Mutating a nanobody against an acyltransferase

The surface covered by this nanobody is made mostly of loops and helices, with several arginines set among aromatic and other nonpolar side chains. It belongs to acyl-ACP--UDP-N-acetylglucosamine O-acyltransferase from Verrucomicrobiota. Every structure and binding outcome described here is computed, not measured.

The target sequence is: MADIHPTAIVSSEAKIAPDVVIGAYAIVEGSVEIGAGSRLESHSIVKEGARLGEGVTIGNFAVISGLPQDLSFDASTPTIARIGKGTTVREGVTVNRATKEGKETVVGEDCFLMAEAHVGHDCQVGSNVVIGNSSLLGGHVFVGDRTFIGGGAAVHQFCRVGEGVMFGGQSTTTMDVAPFTMFAERNALFGLNLVGLRRRGFSRDTIAMLQRCYRSVFMGTGNVRRLAEELLAGEYGEREETRRFLEFFAGGSRGFAKPGRGA

The starting nanobody is: DVQLVESGGGLVQPGGSLRLSCAASGFLDIGYEQGWFRQAPGKEREFIGSIWLITGATFYAVSEKGRFTISRDNSKNTLYLQMNSLRPEDTAVYYCAAYLLGSPEDNDYWGQGTLVTVSS

Predicted starting complex, target first:
Amino acid sequence: MADIHPTAIVSSEAKIAPDVVIGAYAIVEGSVEIGAGSRLESHSIVKEGARLGEGVTIGNFAVISGLPQDLSFDASTPTIARIGKGTTVREGVTVNRATKEGKETVVGEDCFLMAEAHVGHDCQVGSNVVIGNSSLLGGHVFVGDRTFIGGGAAVHQFCRVGEGVMFGGQSTTTMDVAPFTMFAERNALFGLNLVGLRRRGFSRDTIAMLQRCYRSVFMGTGNVRRLAEELLAGEYGEREETRRFLEFFAGGSRGFAKPGRGA
Amino acid sequence: DVQLVESGGGLVQPGGSLRLSCAASGFLDIGYEQGWFRQAPGKEREFIGSIWLITGATFYAVSEKGRFTISRDNSKNTLYLQMNSLRPEDTAVYYCAAYLLGSPEDNDYWGQGTLVTVSS
């Protein structure tokens, strides 16, 4: 049975699973689903269209499923913001719902959104992602699994940040960021995220193959997309990790961050 | 600073089970990840699995899927590795490690290791 503080304002239309805790002065609107074991801290706001998985924590003053910051958006449009199982959302975080009927802004499982982070409308954030304090994702941003975004960072709308990226604090991208890389400053790569790859148990052979892919794509002559396509046709397309790295270059609309000056 | 001490190693028959412990002294911030690694004679140290203290999420090497389970008792500041269906190939020195999540620096804490021997 849910434990709802008497001062909370909870719509009778909300679907609240057992063992949910709703703190003082929290607000839960209609067309909201909250999975078992989730906790809404005092003064949190879960607006229409929110879908919270099991064991989700929504911190004080966070707003989930707020309206897209798009002047043309019709507020009556039924769109969704989804927070995956086990994700923690800290104080003052904002997650906007999607802009098109039936579409969803998604934050995956076991993520940690630090205080004052913003997830813009239509973002697709993977699982096991950390978004540092006051970091901003513009609309339609993709973030791959196990990426760490440091505090005060900014990701321009429509950009993709690949899986396993170490995205430096107070850094900005207006371009796509390749998986398994270290990103910092503005649109700059500083090699592979080697420490992160080792901590994930990537073998020395796999890391060496990824390093060769990185050098071939970014330091080779010609178009990054074409170079990656050529590598996929060979041995690097046969190993899952290098295939995932190379396939990244087939998508996106923002171009790709490249090794920084002097890198 | 942090010190890590593994225990629970020993001799076990193939097909058996063993639970390793890693007691941490000192403070481990929730920003840390703790992991289990092993090193067989003549081989490089290999990753077994880890846990993110910040979320409780666990991660495992593909080869260890389904046989090993990582858990943590926060009140005892102790990390566990439950190993089932043990094979002679699992014979190794088992290490626990702690490292700051999201740090690019290679400044991990390591225990001294505990020997596991799987043999008839």

Residues are numbered sequentially along each chain, not by an antibody scheme. In the starting model, the binder's CDR2 lies against target Asp110, Phe112, Asn128 and Arg146, and CDR1 also reaches Arg146. CDR3 gathers around target Arg199, while the framework meets target Arg200, Gly201 and Arg204. Each candidate is made from the running best and compared with it, beginning with this design.

What does G102M do in CDR3? It is predicted to be neutral, and the starting design stays the running best. Binder Gly102 only grazes target Phe148, Met166 and Arg199, whereas methionine rests against Phe148. A flexible nonpolar chain is a reasonable partner for an aromatic ring, but the added contact brings no evident gain.

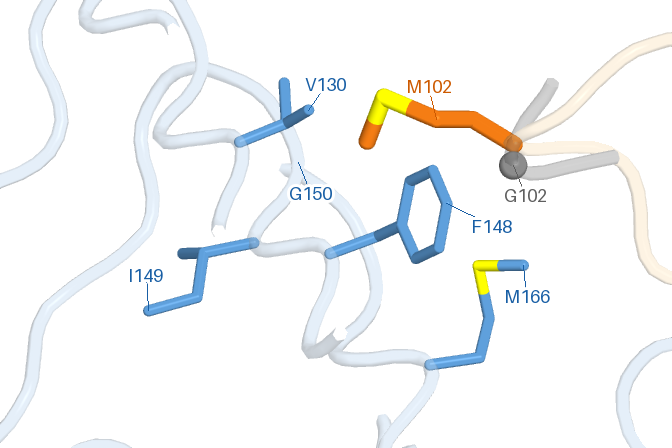
G102M, with the old residue in gray, the new side chain in orange and target residues, including Phe148 and Met166, in blue. In every panel, a dashed line is a polar contact in that particular model; only those that persist from model to model count as bonds in the text.

How does the neighbouring mutation L101I fare? It is predicted to be strongly deleterious and is dropped. Binder Leu101 makes only faint contact with target Val130 and Phe148, yet the isoleucine candidate cannot be placed reliably on the target. Such light contacts do not explain so large a loss.

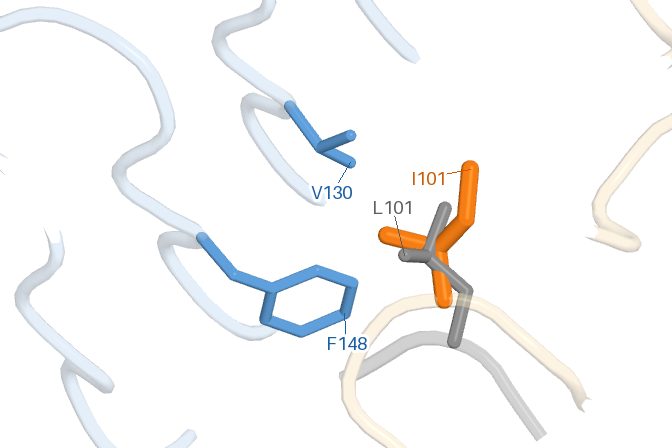
L101I beside target Val130 and Phe148.

What happens with F59Y in CDR2? This candidate is expected to be a much weaker binder, so phenylalanine stays. Binder Phe59 lies against target Asn128 and Arg146, and with tyrosine the binding arrangement becomes uncertain. The only addition is a hydroxyl, which may lack room or a hydrogen-bonding partner.

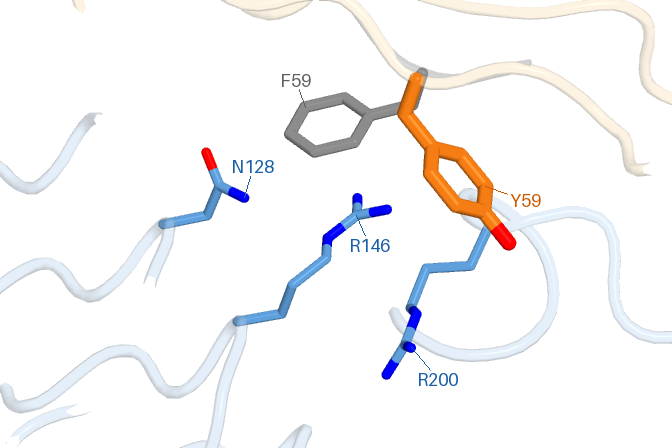
F59Y laid onto the earlier design's pose, with target Asn128, Arg146 and Arg200.

What about L101V in CDR3? The predicted effect is strongly negative, and leucine is kept. Its slight contacts with target Val130 and Phe148 give way to a complex too uncertain to interpret. Valine and isoleucine both branch next to the backbone, which may disturb the loop in this design.

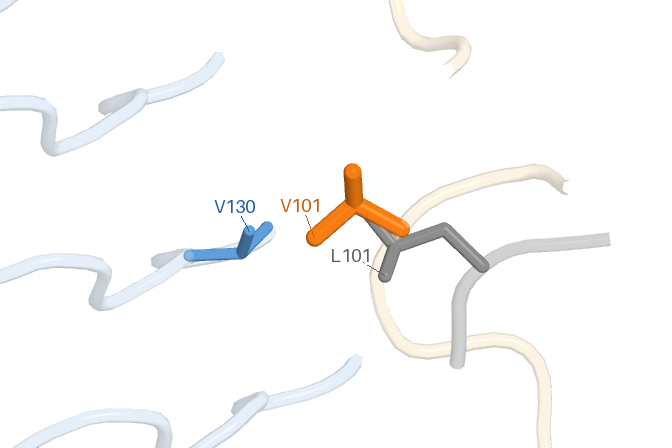
L101V near target Val130.

How does CDR3 respond to Y99S? The mutation is predicted to be very damaging and is discarded. Binder Tyr99 leans on target Arg199, while the serine candidate has no dependable placement. An aromatic ring offers arginine a broad, flat surface that a small serine probably cannot replace.

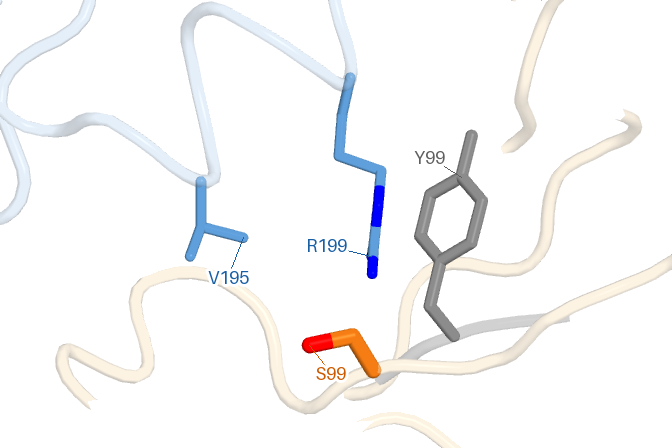
Y99S with target Val195 and Arg199.

What follows from G102A, which adds a methyl group in CDR3? The candidate is expected to be a weaker binder, and glycine remains. Alanine sits against target Phe148, which glycine only brushes. The larger methionine reaches the same ring and is tolerated, so neither this contact nor simple crowding explains the loss.

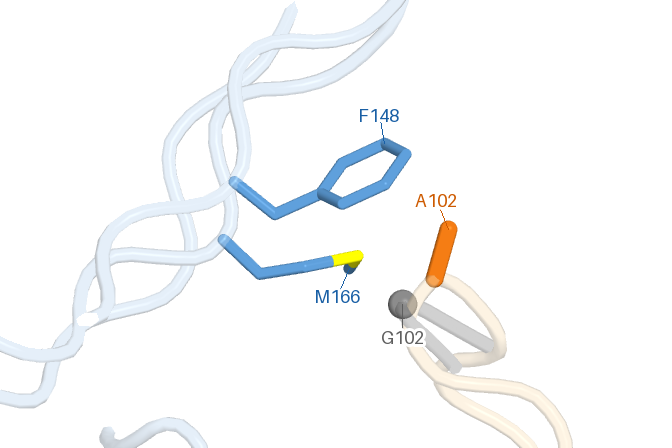
G102A beside target Phe148 and Met166.

What is the effect of A57Q in CDR2? It is predicted to be highly deleterious, leaving the running best unchanged. Binder Ala57 fits against target Asp110, and no trustworthy complex emerges with glutamine. The longer polar side chain may need more space than this spot offers.

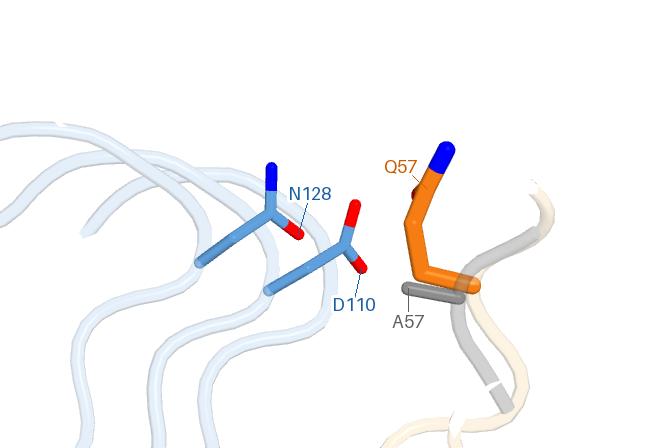
A57Q with target Asp110 and Asn128.

How does W52F, an exchange of aromatic residues in CDR2, turn out? A much weaker binder is expected, and the mutation is set aside. Binder Trp52 covers target Asn128 and Arg146, but with phenylalanine the nanobody's position is unresolved. The smaller ring may miss tryptophan's reach or its polar NH group.

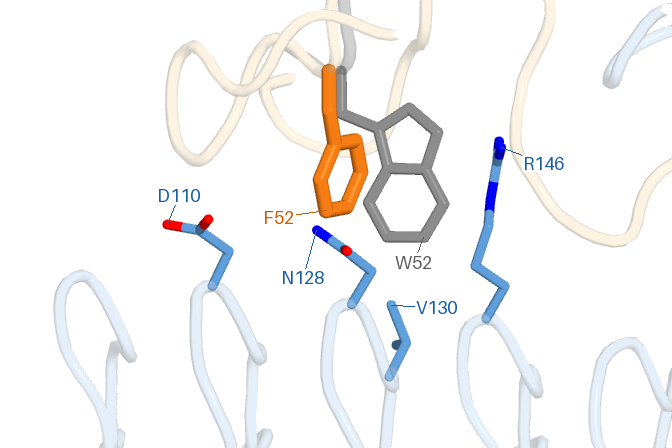
W52F among target Asp110, Asn128, Val130 and Arg146.

What does T55F do in the same loop? Its predicted effect is sharply negative, so threonine stays. Binder Thr55 touches target Phe112, and although two aromatic rings can pair well, this candidate yields no credible fit. The new ring may be too bulky for the position.

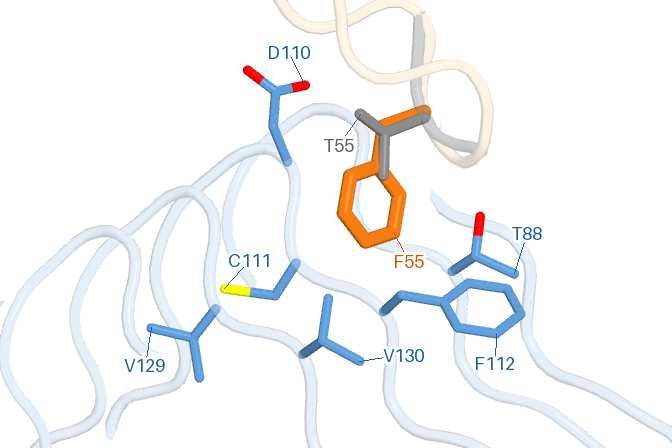
T55F with nearby target residues, including Asp110, Cys111 and Phe112.

What comes of P104A in CDR3? It is predicted to be beneficial, and this candidate becomes the running best. Binder Pro104 presses against target Met166, whereas alanine only skims Met166, Met182 and Val195. Closer packing at this position therefore does not account for the gain. Removing proline's backbone constraint may let the loop settle more favorably.

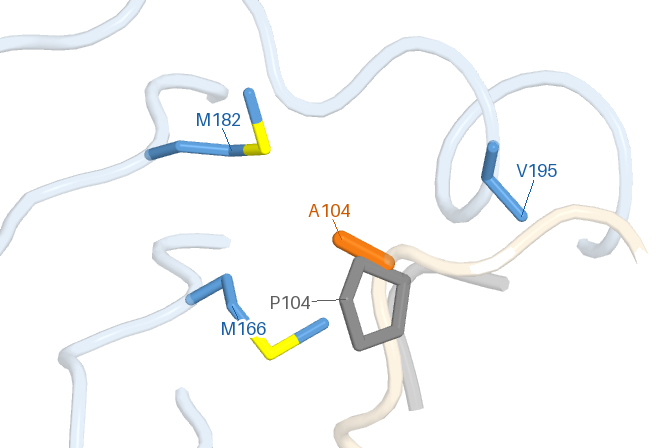
P104A with target Met166, Met182 and Val195.

With P104A in place, how does L100K in CDR3 fare? The candidate is expected to be a stronger binder, so both mutations are carried forward. Binder Leu100 forms a backbone hydrogen bond to target Arg199, while lysine hardly contacts that residue. Elsewhere, binder Asp106 regains a salt bridge with target Arg198 that is also present in the starting model. The benefit may thus be indirect, arising from an adjustment of the loop.

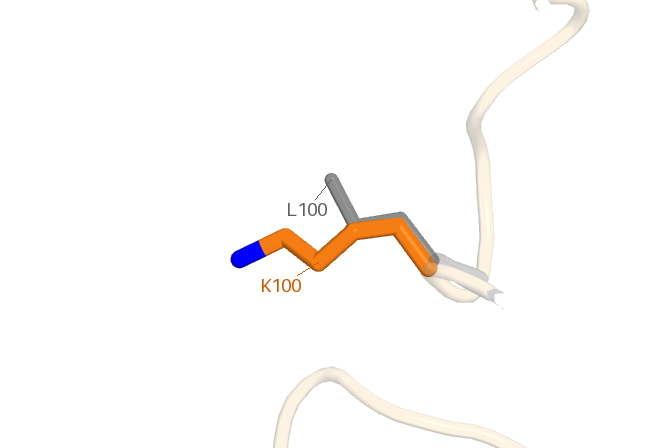
L100K, with no target residue close enough to be drawn.

What happens with E33Y in CDR1? It is predicted to be severely damaging and is not kept. Binder Glu33 forms a salt bridge with target Arg146, and the tyrosine candidate has no well-defined position on the target. Loss of the negative charge that complements this arginine is a likely cause, though added bulk may contribute.

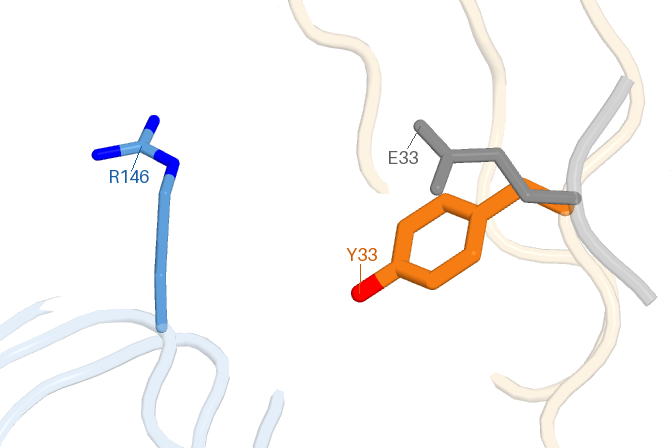
E33Y beside target Arg146.

What does W52R do in CDR2? The predicted effect is positive, and it joins P104A and L100K in the running best. Where tryptophan lies against target Asn128 and Arg146, arginine donates a hydrogen bond to the backbone of Asn128. It also brings a positive charge close to Arg146, a cost that the new bond may outweigh. Arginine and tryptophan both have long reach and a hydrogen-bond donor, which could explain why they fare better than phenylalanine, although that candidate has a different background.

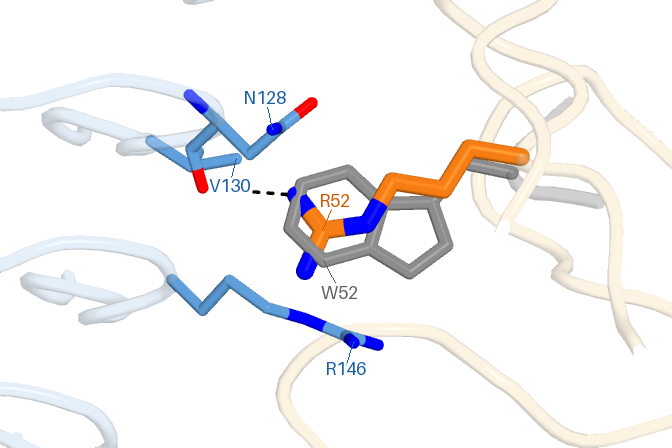
W52R with target Asn128, Val130 and Arg146.

How does L101I in CDR3 fare in this running best? It is predicted to be tolerated, with no real gain, so leucine stays. Binder Leu101 now rests against target Phe148, and isoleucine does the same. The contrast with its large predicted cost in the starting design shows that a mutation's effect can depend on the rest of the binder.

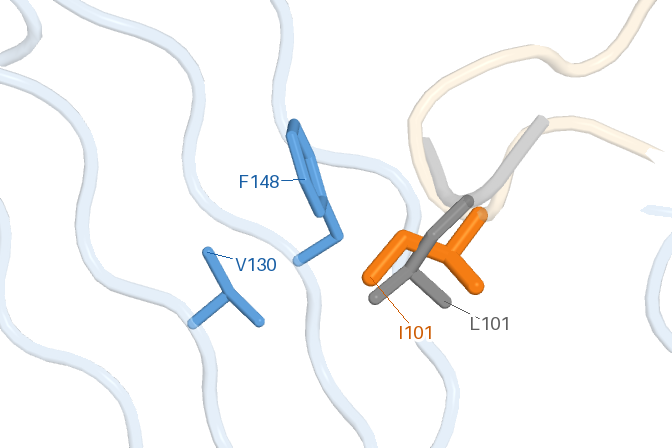
L101I next to target Val130 and Phe148.

What about L101G at the same position? This candidate is expected to be a far weaker binder and is dropped. Glycine removes the side chain that meets target Phe148, and the complex can no longer be modelled with confidence. Lost nonpolar contact and a looser backbone are both plausible causes.

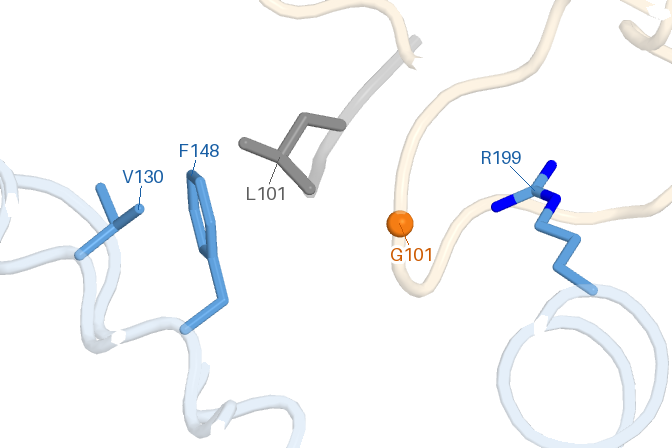
L101G laid onto the earlier design's pose, with target Val130, Phe148 and Arg199.

The best design overall carries W52R, L100K and P104A. It is expected to be a much stronger binder than the start, and its interface is predicted with confidence. In this model, binder Asp106 lies against target Val195 instead of pairing with Arg198.

Its sequence is: DVQLVESGGGLVQPGGSLRLSCAASGFLDIGYEQGWFRQAPGKEREFIGSIRLITGATFYAVSEKGRFTISRDNSKNTLYLQMNSLRPEDTAVYYCAAYKLGSAEDNDYWGQGTLVTVSS

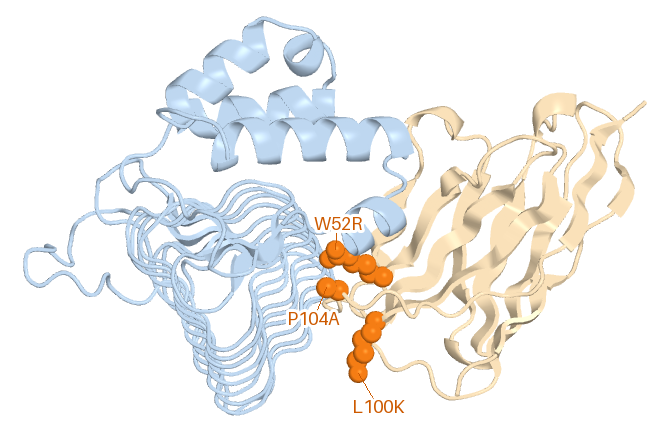
The whole final complex, with the target in pale blue, the binder in pale orange and the side chains from W52R, L100K and P104A as orange spheres.

Against this target, the predictions favor acidic partners for several arginines: binder Glu33 for target Arg146, Glu44 for Arg204, and Asp108 for Arg199. Target Arg199 also forms hydrogen bonds with the backbone of binder Ser103 and Glu105. Aromatic and nonpolar contacts complete the interface, with binder Tyr99 on target Arg199, Phe59 on Asn128 and Arg146, Phe47 on Arg200 and Gly201, and Ile54 on Phe112. Among these binder residues, only Glu33, Phe59 and Tyr99 are probed by mutation.

The predictions also favor a long hydrogen-bond donor at binder position 52, preferably arginine, and compact side chains at 55 and 57. In CDR3 they favor lysine at 100, alanine at 104, and leucine at 101 to meet target Phe148, with isoleucine tolerated there in the final background. They argue against replacing the acid at 33 with tyrosine, trading the ring at 99 for serine, adding a hydroxyl at 59, or placing phenylalanine at 52, valine or glycine at 101, or alanine at 102.